Scientist: Which surface of the target does this antibody Fv cover? The target is a carrier domain-containing protein from Streptomyces, possibly just one domain of it.

Its sequence is: MRHTDDGPAAPTAALEDLVRERLAERVGRDLARSITREDKFFELGIDSLDIVTVLATLERECAVERIADGELWDVADSVGALVRHLSEHGRLPGEAR

The starting design is: VH: EVQLVESGGGLVQPGGSLRLSCAASGFSIEDYSIHWVRQAPGKGLEWVAATLAELDFTTYADSVKGRFTISADTSKNTAYLQMNSLRAEDTAVYYCARALSPDTTYFAYWGQGTLVTVSS VL: DIQMTQSPSSLSASVGDRVTITCRASQSIGNNLAWYQQKPGKAPKLLIYSASTLQSGVPSRFSGSRSGTDFTLTISSLQPEDFATYYCQQISFPHTFGQGTKVEIK

Predicted complex (target, then binder):
């Protein structure tokens, strides 16, 4: 009975790709590709609707609970923050159920 | 043609409740953010609440949090504002507004408003 | 919350005048700003979105610009139908409006 399966996925890199993909759907591919992990969204003119939309999609895809309004900017103010939050609390789509 | 029609305004005593409706036509309310914006007599505009029905997301101005609830019934293409624990400062014309596009919250379409008066 | 400081609160002008109204945001908002016109008894009308883009059907005498957190609505040659109250709005949640500028006949 050998165990399998917990493939060595690179969750942080895969999560970053997913975050950028969902961000690109809102703000365009060029901006989503060029943002560093540390850039703050509000300094780039990315608005709260963009962030909420991206986050709602990621919550569903990564099985993460809805973030409370008061905590939103702690976990959703940059690409890096989103990736960290998802890696700590979620799962990459298509992994184990 | 995009249209928004508010209803349900009226006179209510402080502490009372009222439910406003925003009937939409010419688009599906599931596809756009729907907002309530109010204007007290002789005063400026104040955003009150928004619903993004597709995302199951709602958000409120601090002045109404805990007292007002925005909701949407996509089968009736109608948004609602349930207002509880009303105060004199809630007296205003309440507008329903739709965003310009699914991706923005610029208010391109507005109803004609419904008056809510909170008075002893 | 992002505060929008609009000035002046009112102004008097004559037909043909150049009118300038400003809003300042309490923090950077990029180009995420709209301008609205409101006439008595009517709902607001969107004039400008994304700081400088004219909404369809809005006369070209209206323009918007941004410098940092300062935003300007300009009416290049005021017409009789432009006497109204004007509001700016930032579009992050929670949305906030400036307090309004009433443009009156001199």
């Amino acid at each position: 009975m050998r165990h399998t399966d917990d493939g060595p996925a690179a969750p942080t890199a895969a999560l970053e790709d997913l975050v950028r993909e969902r961000l690109a759907e809102r703000v365009g591919r060029d901006l989503a590709r060029s943002i560093t992990r540390e850039d703050k969204f509000f300094e780039l003119g990315i608005d709260s609707l963009d962030i909420v939309t991206v986050l709602a999609t990621l919550e569903r895809e990564c099985a993460v609970e809805r973030i409370a309004d008061g905590e939103l900017w702690d976990v959703a103010d940059s690409v890096g923050a989103l990736v960290r939050h998802l890696s700590e609390h979620g799962r990459l789509p298509g992994e184990a159920r | 043609e995009v249209q928004l029609v508010e209803s349900g305004g009226g006179l209510v005593q402080p502490g009372g409740s009222l439910r406003l409706s925003c009937a939409a036509s010419g688009f599906s309310i599931e596809d756009y953010s729907i907002h309530w914006v109010r204007q007290a007599p002789g005063k400026g505009l104040e955003w009150v609440a928004a619903t993004l029905a597709e995302l199951d997301f709602t958000t409120y101005a601090d002045s109404v949090k805990g007292r007002f609830t925005i909701s949407a019934d996509t089968s009736k293409n109608t948004a609602y504002l349930q207002m509880n624990s009303l105060r004199a400062e809630d007296t205003a014309v309440y507008y329903c507004a739709r965003a310009l596009s699914p991706d923005t919250t610029y208010f391109a379409y507005w109803g004609q408003g419904t008056l809510v008066t909170v008075s002893s | 919350d992002i505060q929008m400081t609009q000035s002046p609160s009112s102004l008097s002008a004559s037909v043909g005048d150049r009118v300038t109204i400003t809003c300042r945001a309490s923090q950077s908002i990029g180009n995420n700003l709209a301008w609205y016109q409101q006439k008595p008894g009517k709902a607001p009308k969107l004039l400008i979105y994304s700081a400088s883009t004219l909404q369809s059907g809005v006369p070209s005498r209206f323009s918007g610009s941004r410098s940092g957190t300062d935003f300007t609505l300009t009416i290049s040659s005021l017409q009789p139908e432009d006497f109204a109250t004007y509001y700016c709005q930032q579009i992050s949640f929670p949305h906030t409006f400036g307090q309004g500028t009433k443009v009156e006949i001199k």

Colleague: It covers a patch of helices and loops where hydrophobic side chains lie among charged ones. All structures and binding changes here are computed predictions, not observations. HC and LC mark the binder's heavy and light chains, each numbered sequentially.

Scientist: What happens in the first trial, with HC Thr105Leu and LC Gly30Ala?

Colleague: HC Thr105, in CDR-H3, rests against target Leu49, while LC Gly30, in CDR-L1, grazes target Gly45. The pair is predicted to improve binding and becomes the incumbent, the design that later mutations build on. The leucine covers target Ser48 as well as Leu49, and the alanine lightly brushes target Phe42 through Gly45. Added nonpolar contact probably helps, though neither mutation can be credited alone.

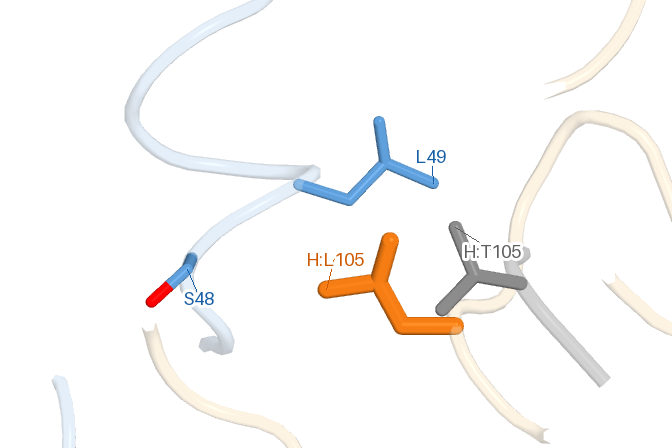
HC Thr105Leu beside target Ser48 and Leu49, with the old side chain gray, the new one orange and target residues blue. These views use one predicted model apiece and draw its polar contacts as dashes; some don't hold up in repeat predictions, and the text doesn't count them.

Scientist: What about HC Asp103Trp with LC Asn32Tyr?

Colleague: In the incumbent, HC Asp103 of CDR-H3 just reaches target Arg26 and Leu49, and LC Asn32 of CDR-L1 lies against target Gly45. The modelled interface deteriorates sharply. No reliable pose emerges, so I can only suggest that large aromatics fit poorly where small polar residues sit.

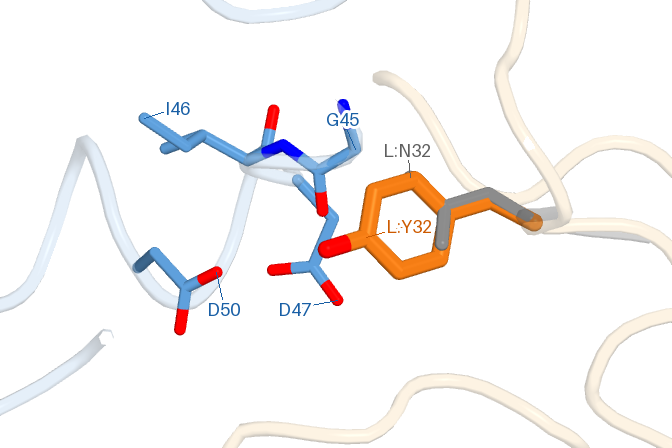
LC Asn32Tyr, overlaid on the incumbent's pose, near target Gly45, Ile46, Asp47 and Asp50.

Scientist: And going smaller, with HC Phe57Thr and HC Asp103Ser?

Colleague: HC Phe57, in CDR-H2, sits on target Val52 and Leu72, while HC Asp103 is near target Arg26. This is predicted to impair binding greatly, and the binder's placement is uncertain. Losing the ring's hydrophobic cover, the charge beside the arginine, or both could be responsible.

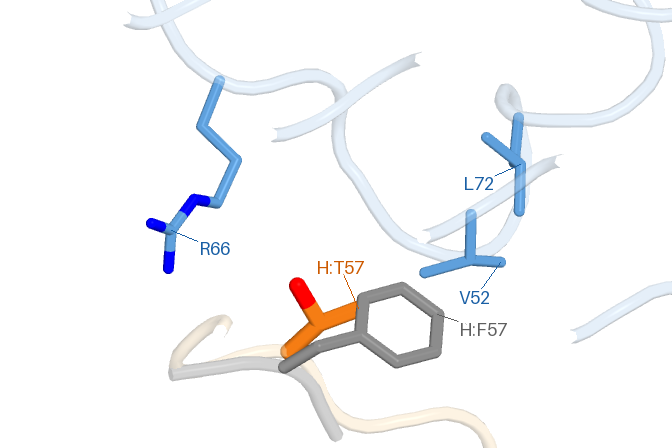
HC Phe57Thr with target Val52, Arg66 and Leu72.

Scientist: How does HC Asp103Trp fare alongside LC Ile91Arg?

Colleague: LC Ile91, in CDR-L3, leans on target Asp47, and HC Asp103 skims target Arg26 and Leu49. The modelled interface deteriorates severely, leaving no dependable pose. An arginine might seem a natural partner for that target aspartate, but opposite charges need room and suitable geometry to pair. The tryptophan could equally be the problem.

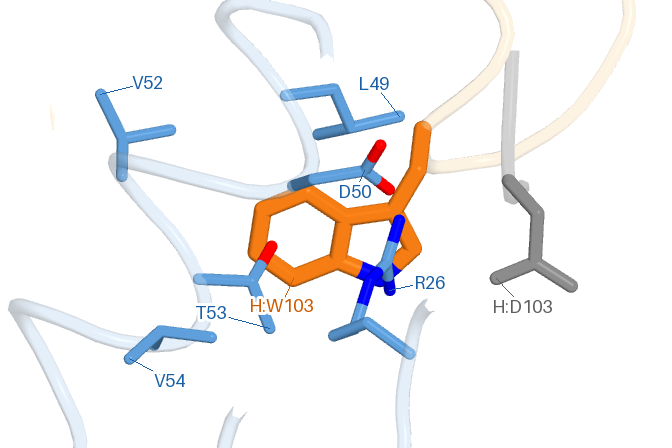
HC Asp103Trp, overlaid on the incumbent's pose, among target residues including Arg26, Leu49 and Asp50.

Scientist: What comes of combining HC Phe57Leu, HC Thr59Asn, LC Ala30His and LC Ser92Tyr?

Colleague: HC Phe57 covers target Val52 and Leu72, and nearby HC Thr59 hydrogen-bonds to target Asp69. LC Ala30 brushes target Phe42 through Gly45, and LC Ser92, in CDR-L3, rests on target Phe42. The combination is predicted to impair binding heavily. With so many sites disturbed and no trustworthy structure, the cause cannot be assigned.

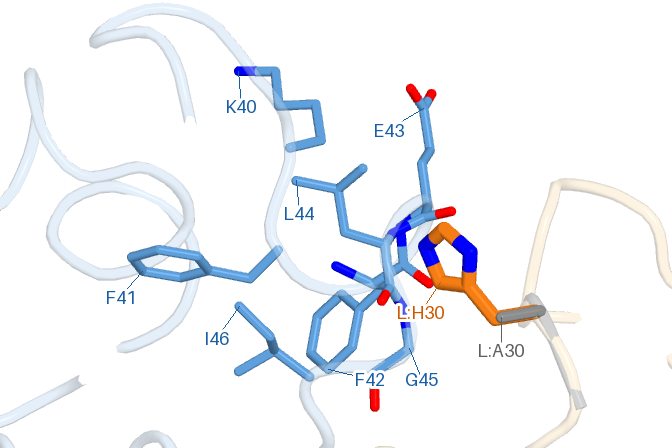
LC Ala30His, overlaid on the incumbent's pose, beside target Lys40 through Ile46.

Scientist: Suppose HC Asp103Trp comes with LC Ser28Asp?

Colleague: LC Ser28, in CDR-L1, touches target Glu43, and HC Asp103 still grazes target Arg26 and Leu49. The modelled interface deteriorates greatly, and the pose is unresolved. The new aspartate may repel the glutamate. HC Trp103 has now appeared in three large losses, which makes it suspect, although it is never tested alone.

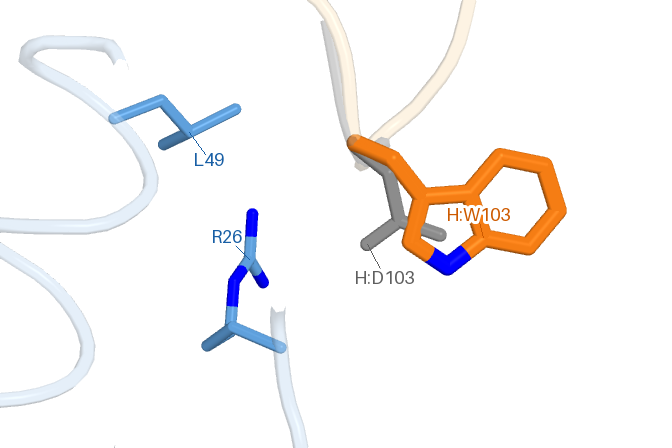
HC Asp103Trp, overlaid on the incumbent's pose, with target Arg26 and Leu49.

Scientist: What do HC Leu105Val and LC Ser92Tyr do?

Colleague: HC Leu105 spans target Ser48 and Leu49, and LC Ser92 meets target Phe42. They are predicted to impair binding. The tyrosine hydrogen-bonds to the backbone of target Phe42 and Ile46, and lies against both, plus Asp47, Ser48 and Trp73. However, the valine keeps only target Leu49, and HC Leu55 loses its hold on target Val52. The lost heavy-chain packing may outweigh the new contacts, or the tyrosine may itself shift the fit.

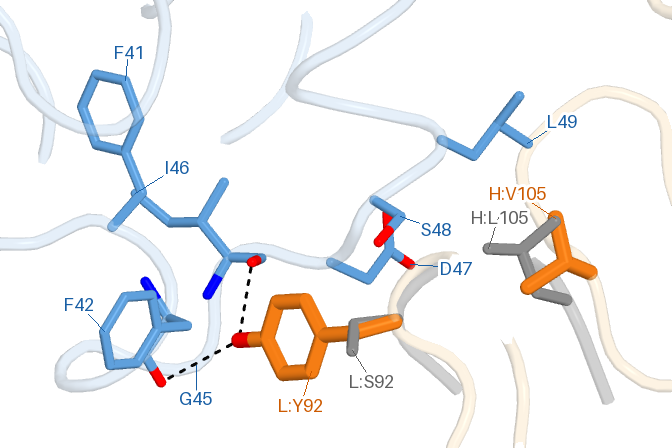
LC Ser92Tyr and HC Leu105Val with target residues including Phe42, Ile46, Ser48 and Leu49.

Scientist: And LC Ile29Val with LC Ser92Gly?

Colleague: LC Ile29, in CDR-L1, only grazes target Phe42, on which LC Ser92 rests. The modelled interface deteriorates. The valine settles against that phenylalanine, but the glycine makes only faint contacts. Neighbouring residues gain some interactions, while HC Thr59 loses its bond to target Asp69, LC Ile91 leaves target Asp47, and LC Phe93 loses its backbone bond to target Ser48. A more flexible CDR-L3 may allow this unfavorable rearrangement.

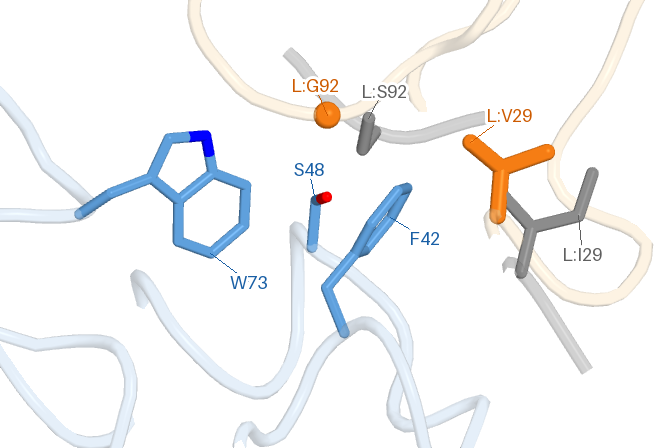
LC Ser92Gly and LC Ile29Val with target Phe42, Ser48 and Trp73.

Scientist: What about HC Phe57Trp and LC Phe93Asn?

Colleague: HC Phe57 covers target Val52 and Leu72. LC Phe93, in CDR-L3, lies against target Ser48 and Trp73, with backbone hydrogen bonds to both. Predicted binding is essentially unchanged, so the incumbent stays. The tryptophan keeps the old contacts and adds target Arg66, whereas the asparagine retains only packing against target Trp73. A gain and a loss may be cancelling.

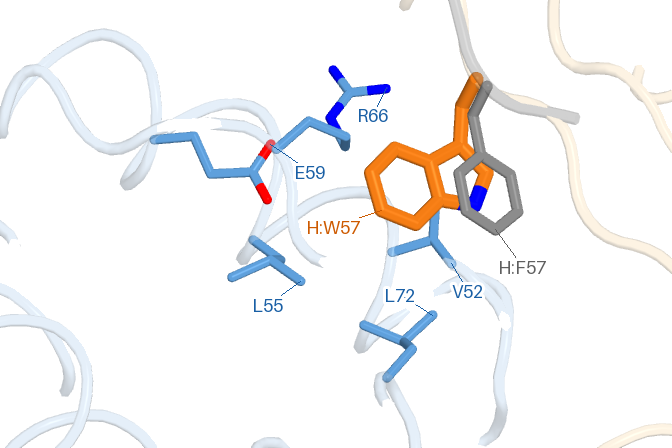
HC Phe57Trp with target residues including Val52, Arg66 and Leu72.

Scientist: How does the trial of HC Thr58Gly and HC Leu105Tyr go?

Colleague: HC Thr58, in CDR-H2, skims target Asp69, and HC Leu105 sits on target Ser48 and Leu49. The modelled interface deteriorates sharply, with no settled pose. Tyrosine may be too bulky for the leucine's place, and glycine may loosen CDR-H2.

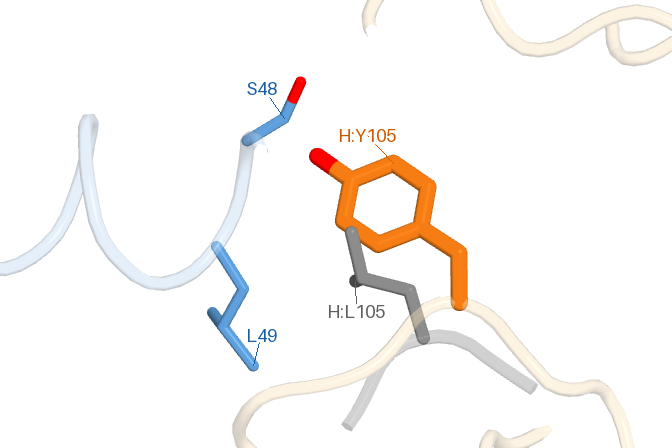
HC Leu105Tyr, overlaid on the incumbent's pose, beside target Ser48 and Leu49.

Scientist: And HC Phe107Leu with LC Ser92Asn?

Colleague: HC Phe107, in CDR-H3, has no consistent target contact, and LC Ser92 rests on target Phe42. The pair is predicted to improve binding greatly, and both mutations enter the incumbent. The asparagine keeps target Phe42, adds Asp47 and hydrogen-bonds to the backbone of Ser48. LC Ser28 also gains a bond to the backbone of target Glu43. A compact amide plausibly suits the available backbone here, although HC Leu107, still without steady contact, could contribute indirectly.

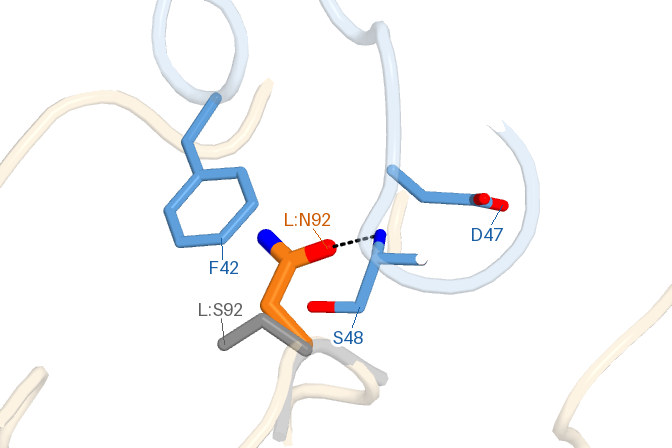
LC Ser92Asn with target Phe42, Asp47 and Ser48.

Scientist: What follows from HC Leu52Ile, HC Ser101Thr, LC Leu33Val and LC His95Met?

Colleague: HC Leu52, in CDR-H2, grazes target Leu49. The others, in CDR-H3, CDR-L1 and CDR-L3 respectively, make no lasting target contact. The modelled interface improves, and all four are carried forward. Their contacts stay much the same, and LC Ser28 loses its new hydrogen bond, so contacts do not explain the gain. Better internal support for the loops is one possibility.

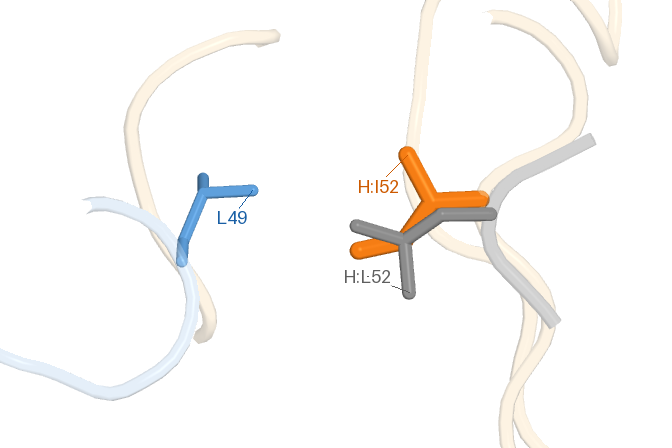
HC Leu52Ile beside target Leu49.

Scientist: What about LC Asn92Leu and LC Phe93Thr?

Colleague: Between them, the old residues cover target Phe42, Asp47, Ser48 and Trp73, and each hydrogen-bonds with that serine. The mutations are predicted to impair binding severely, and no credible pose remains. Leucine cannot make an amide's hydrogen bond and threonine lacks the ring's broad surface, so either loss could matter.

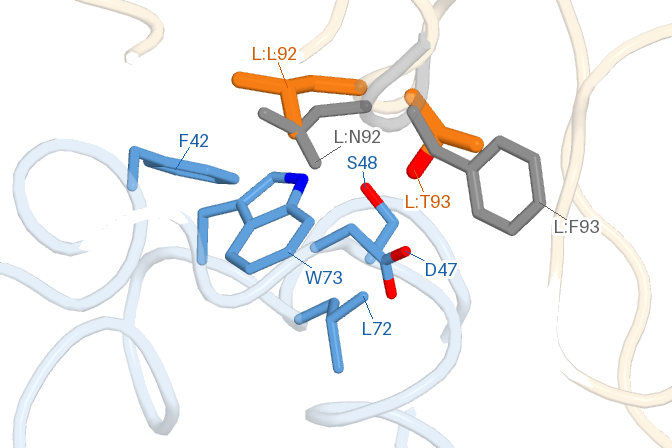
LC Asn92Leu and LC Phe93Thr with target Phe42, Asp47, Ser48, Leu72 and Trp73.

Scientist: How do HC Leu55Phe, HC Asp56Glu, HC Leu105Thr and LC Ser28Asp fare together?

Colleague: In CDR-H2, HC Leu55 rests on target Val52 and Thr53, and both it and HC Asp56 make backbone hydrogen bonds to target Arg66. HC Leu105 covers target Ser48 and Leu49, and LC Ser28 meets target Glu43. The modelled interface deteriorates greatly.

The phenylalanine lies on target Thr53 and Ala56, the glutamate has no stable contact, and the bonds to target Arg66 vanish. The threonine keeps only target Leu49, while LC Asp28 stays against the like-charged target Glu43. HC Thr59 and the framework residue HC Lys65 both lose target Asp69, and LC Asn32 loses its bond to the backbone of target Gly45. Such widespread losses suggest that the binder sits differently.

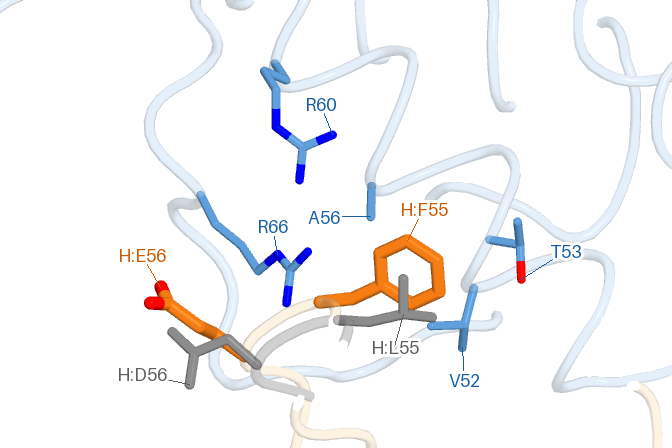
HC Leu55Phe and HC Asp56Glu with target Val52, Thr53, Ala56, Arg60 and Arg66.

Scientist: And HC Ile52Val, HC Leu105His, LC Ser28Asn and LC Phe93Tyr?

Colleague: HC Ile52 skims target Leu49, HC Leu105 covers target Ser48 and Leu49, LC Ser28 touches target Glu43, and LC Phe93 lies on target Ser48 and Trp73. This set is predicted to impair binding heavily, without a reliable structure to inspect. Histidine and tyrosine bring polar groups into nonpolar packing positions, which may be costly.

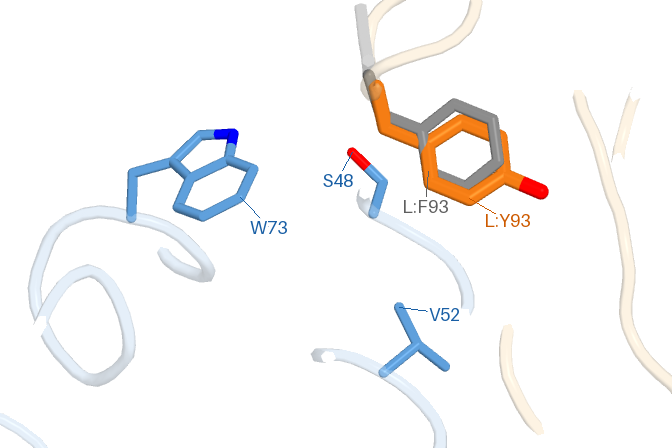
LC Phe93Tyr with target Ser48, Val52 and Trp73.

Scientist: What happens with LC Ala30Pro and LC Phe93Val?

Colleague: LC Ala30 brushes target Phe42 through Gly45, and LC Phe93 presses on target Ser48 and Trp73. The modelled interface deteriorates sharply. The proline sits against target Phe42, Gly45 and Asp47, while LC Ile91 loses that aspartate. The valine makes backbone bonds to target Ser48 and Trp73 but lacks the ring's packing. Those bonds may be no substitute for aromatic surface, though proline could also distort CDR-L1.

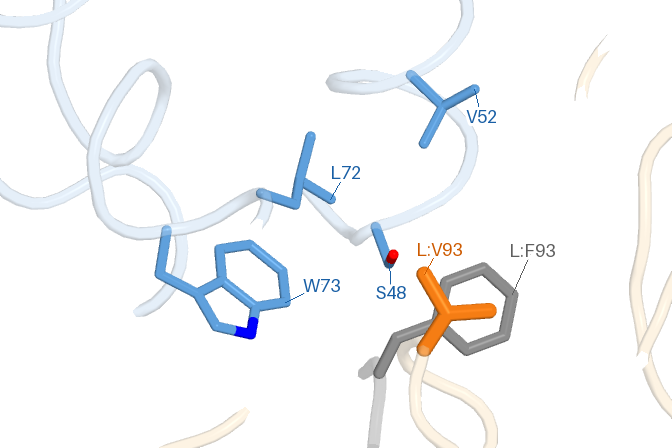
LC Phe93Val with target Ser48, Val52, Leu72 and Trp73.

Scientist: What about HC Thr104Ile and HC Leu105Ile?

Colleague: HC Thr104, in CDR-H3, grazes target Leu49, and HC Leu105 covers both it and target Ser48. The pair is predicted to impair binding. HC Ile104 remains a glancing contact, and HC Ile105 keeps only target Leu49. Threonine and valine at HC position 105 also miss the serine, which suggests that branching next to the backbone suits this site less well than leucine's shape.

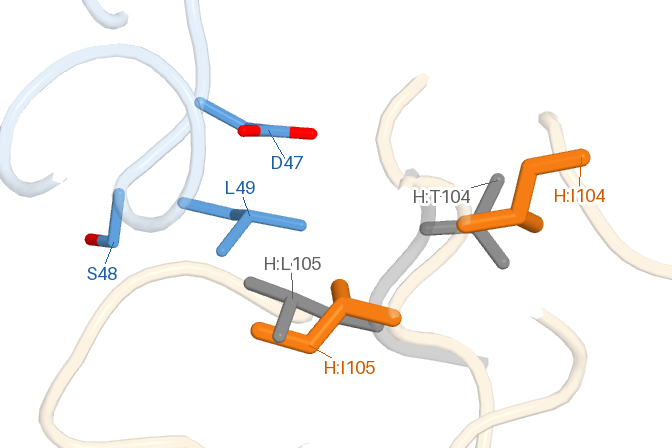
HC Leu105Ile and HC Thr104Ile with target Asp47, Ser48 and Leu49.

Scientist: Which design is best overall?

Colleague: The incumbent from the twelfth trial, which is predicted to improve binding greatly over the start. It carries HC Leu52Ile, Ser101Thr, Thr105Leu and Phe107Leu, with LC Gly30Ala, Leu33Val, Ser92Asn and His95Met.

Its sequence is: VH: EVQLVESGGGLVQPGGSLRLSCAASGFSIEDYSIHWVRQAPGKGLEWVAATIAELDFTTYADSVKGRFTISADTSKNTAYLQMNSLRAEDTAVYYCARALTPDTLYLAYWGQGTLVTVSS VL: DIQMTQSPSSLSASVGDRVTITCRASQSIANNVAWYQQKPGKAPKLLIYSASTLQSGVPSRFSGSRSGTDFTLTISSLQPEDFATYYCQQINFPMTFGQGTKVEIK

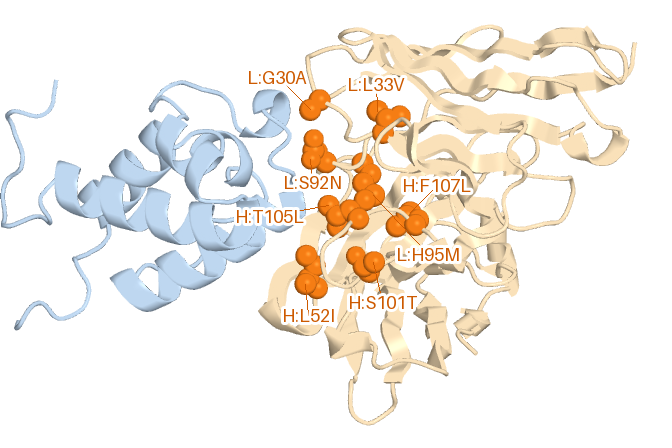
The whole final complex, with the target pale blue, the binder pale orange and side chains that differ from the start as orange spheres.

Scientist: So what does this target want from a binder?

Colleague: The predictions favor a close fit around target Ser48: leucine at HC 105, also covering target Leu49; asparagine at LC 92, bonding to the serine's backbone; and phenylalanine at LC 93, reaching target Trp73. They favor hydrophobic cover over target Val52 from HC Leu55 and an aromatic ring at HC 57. Polar contacts complete the modelled interface: HC Asp103 forms a salt bridge with target Arg26, HC Thr59 and Lys65 engage target Asp69, the CDR-H2 backbone holds target Arg66, and LC Asn32 bonds to the backbone of target Gly45.

Because the mutations come in groups, the warnings are inferences. The predictions disfavor tryptophan at HC 103, aromatic or beta-branched residues at HC 105, valine or threonine at LC 93, glycine, leucine or tyrosine at LC 92, and an acid at LC 28 beside target Glu43.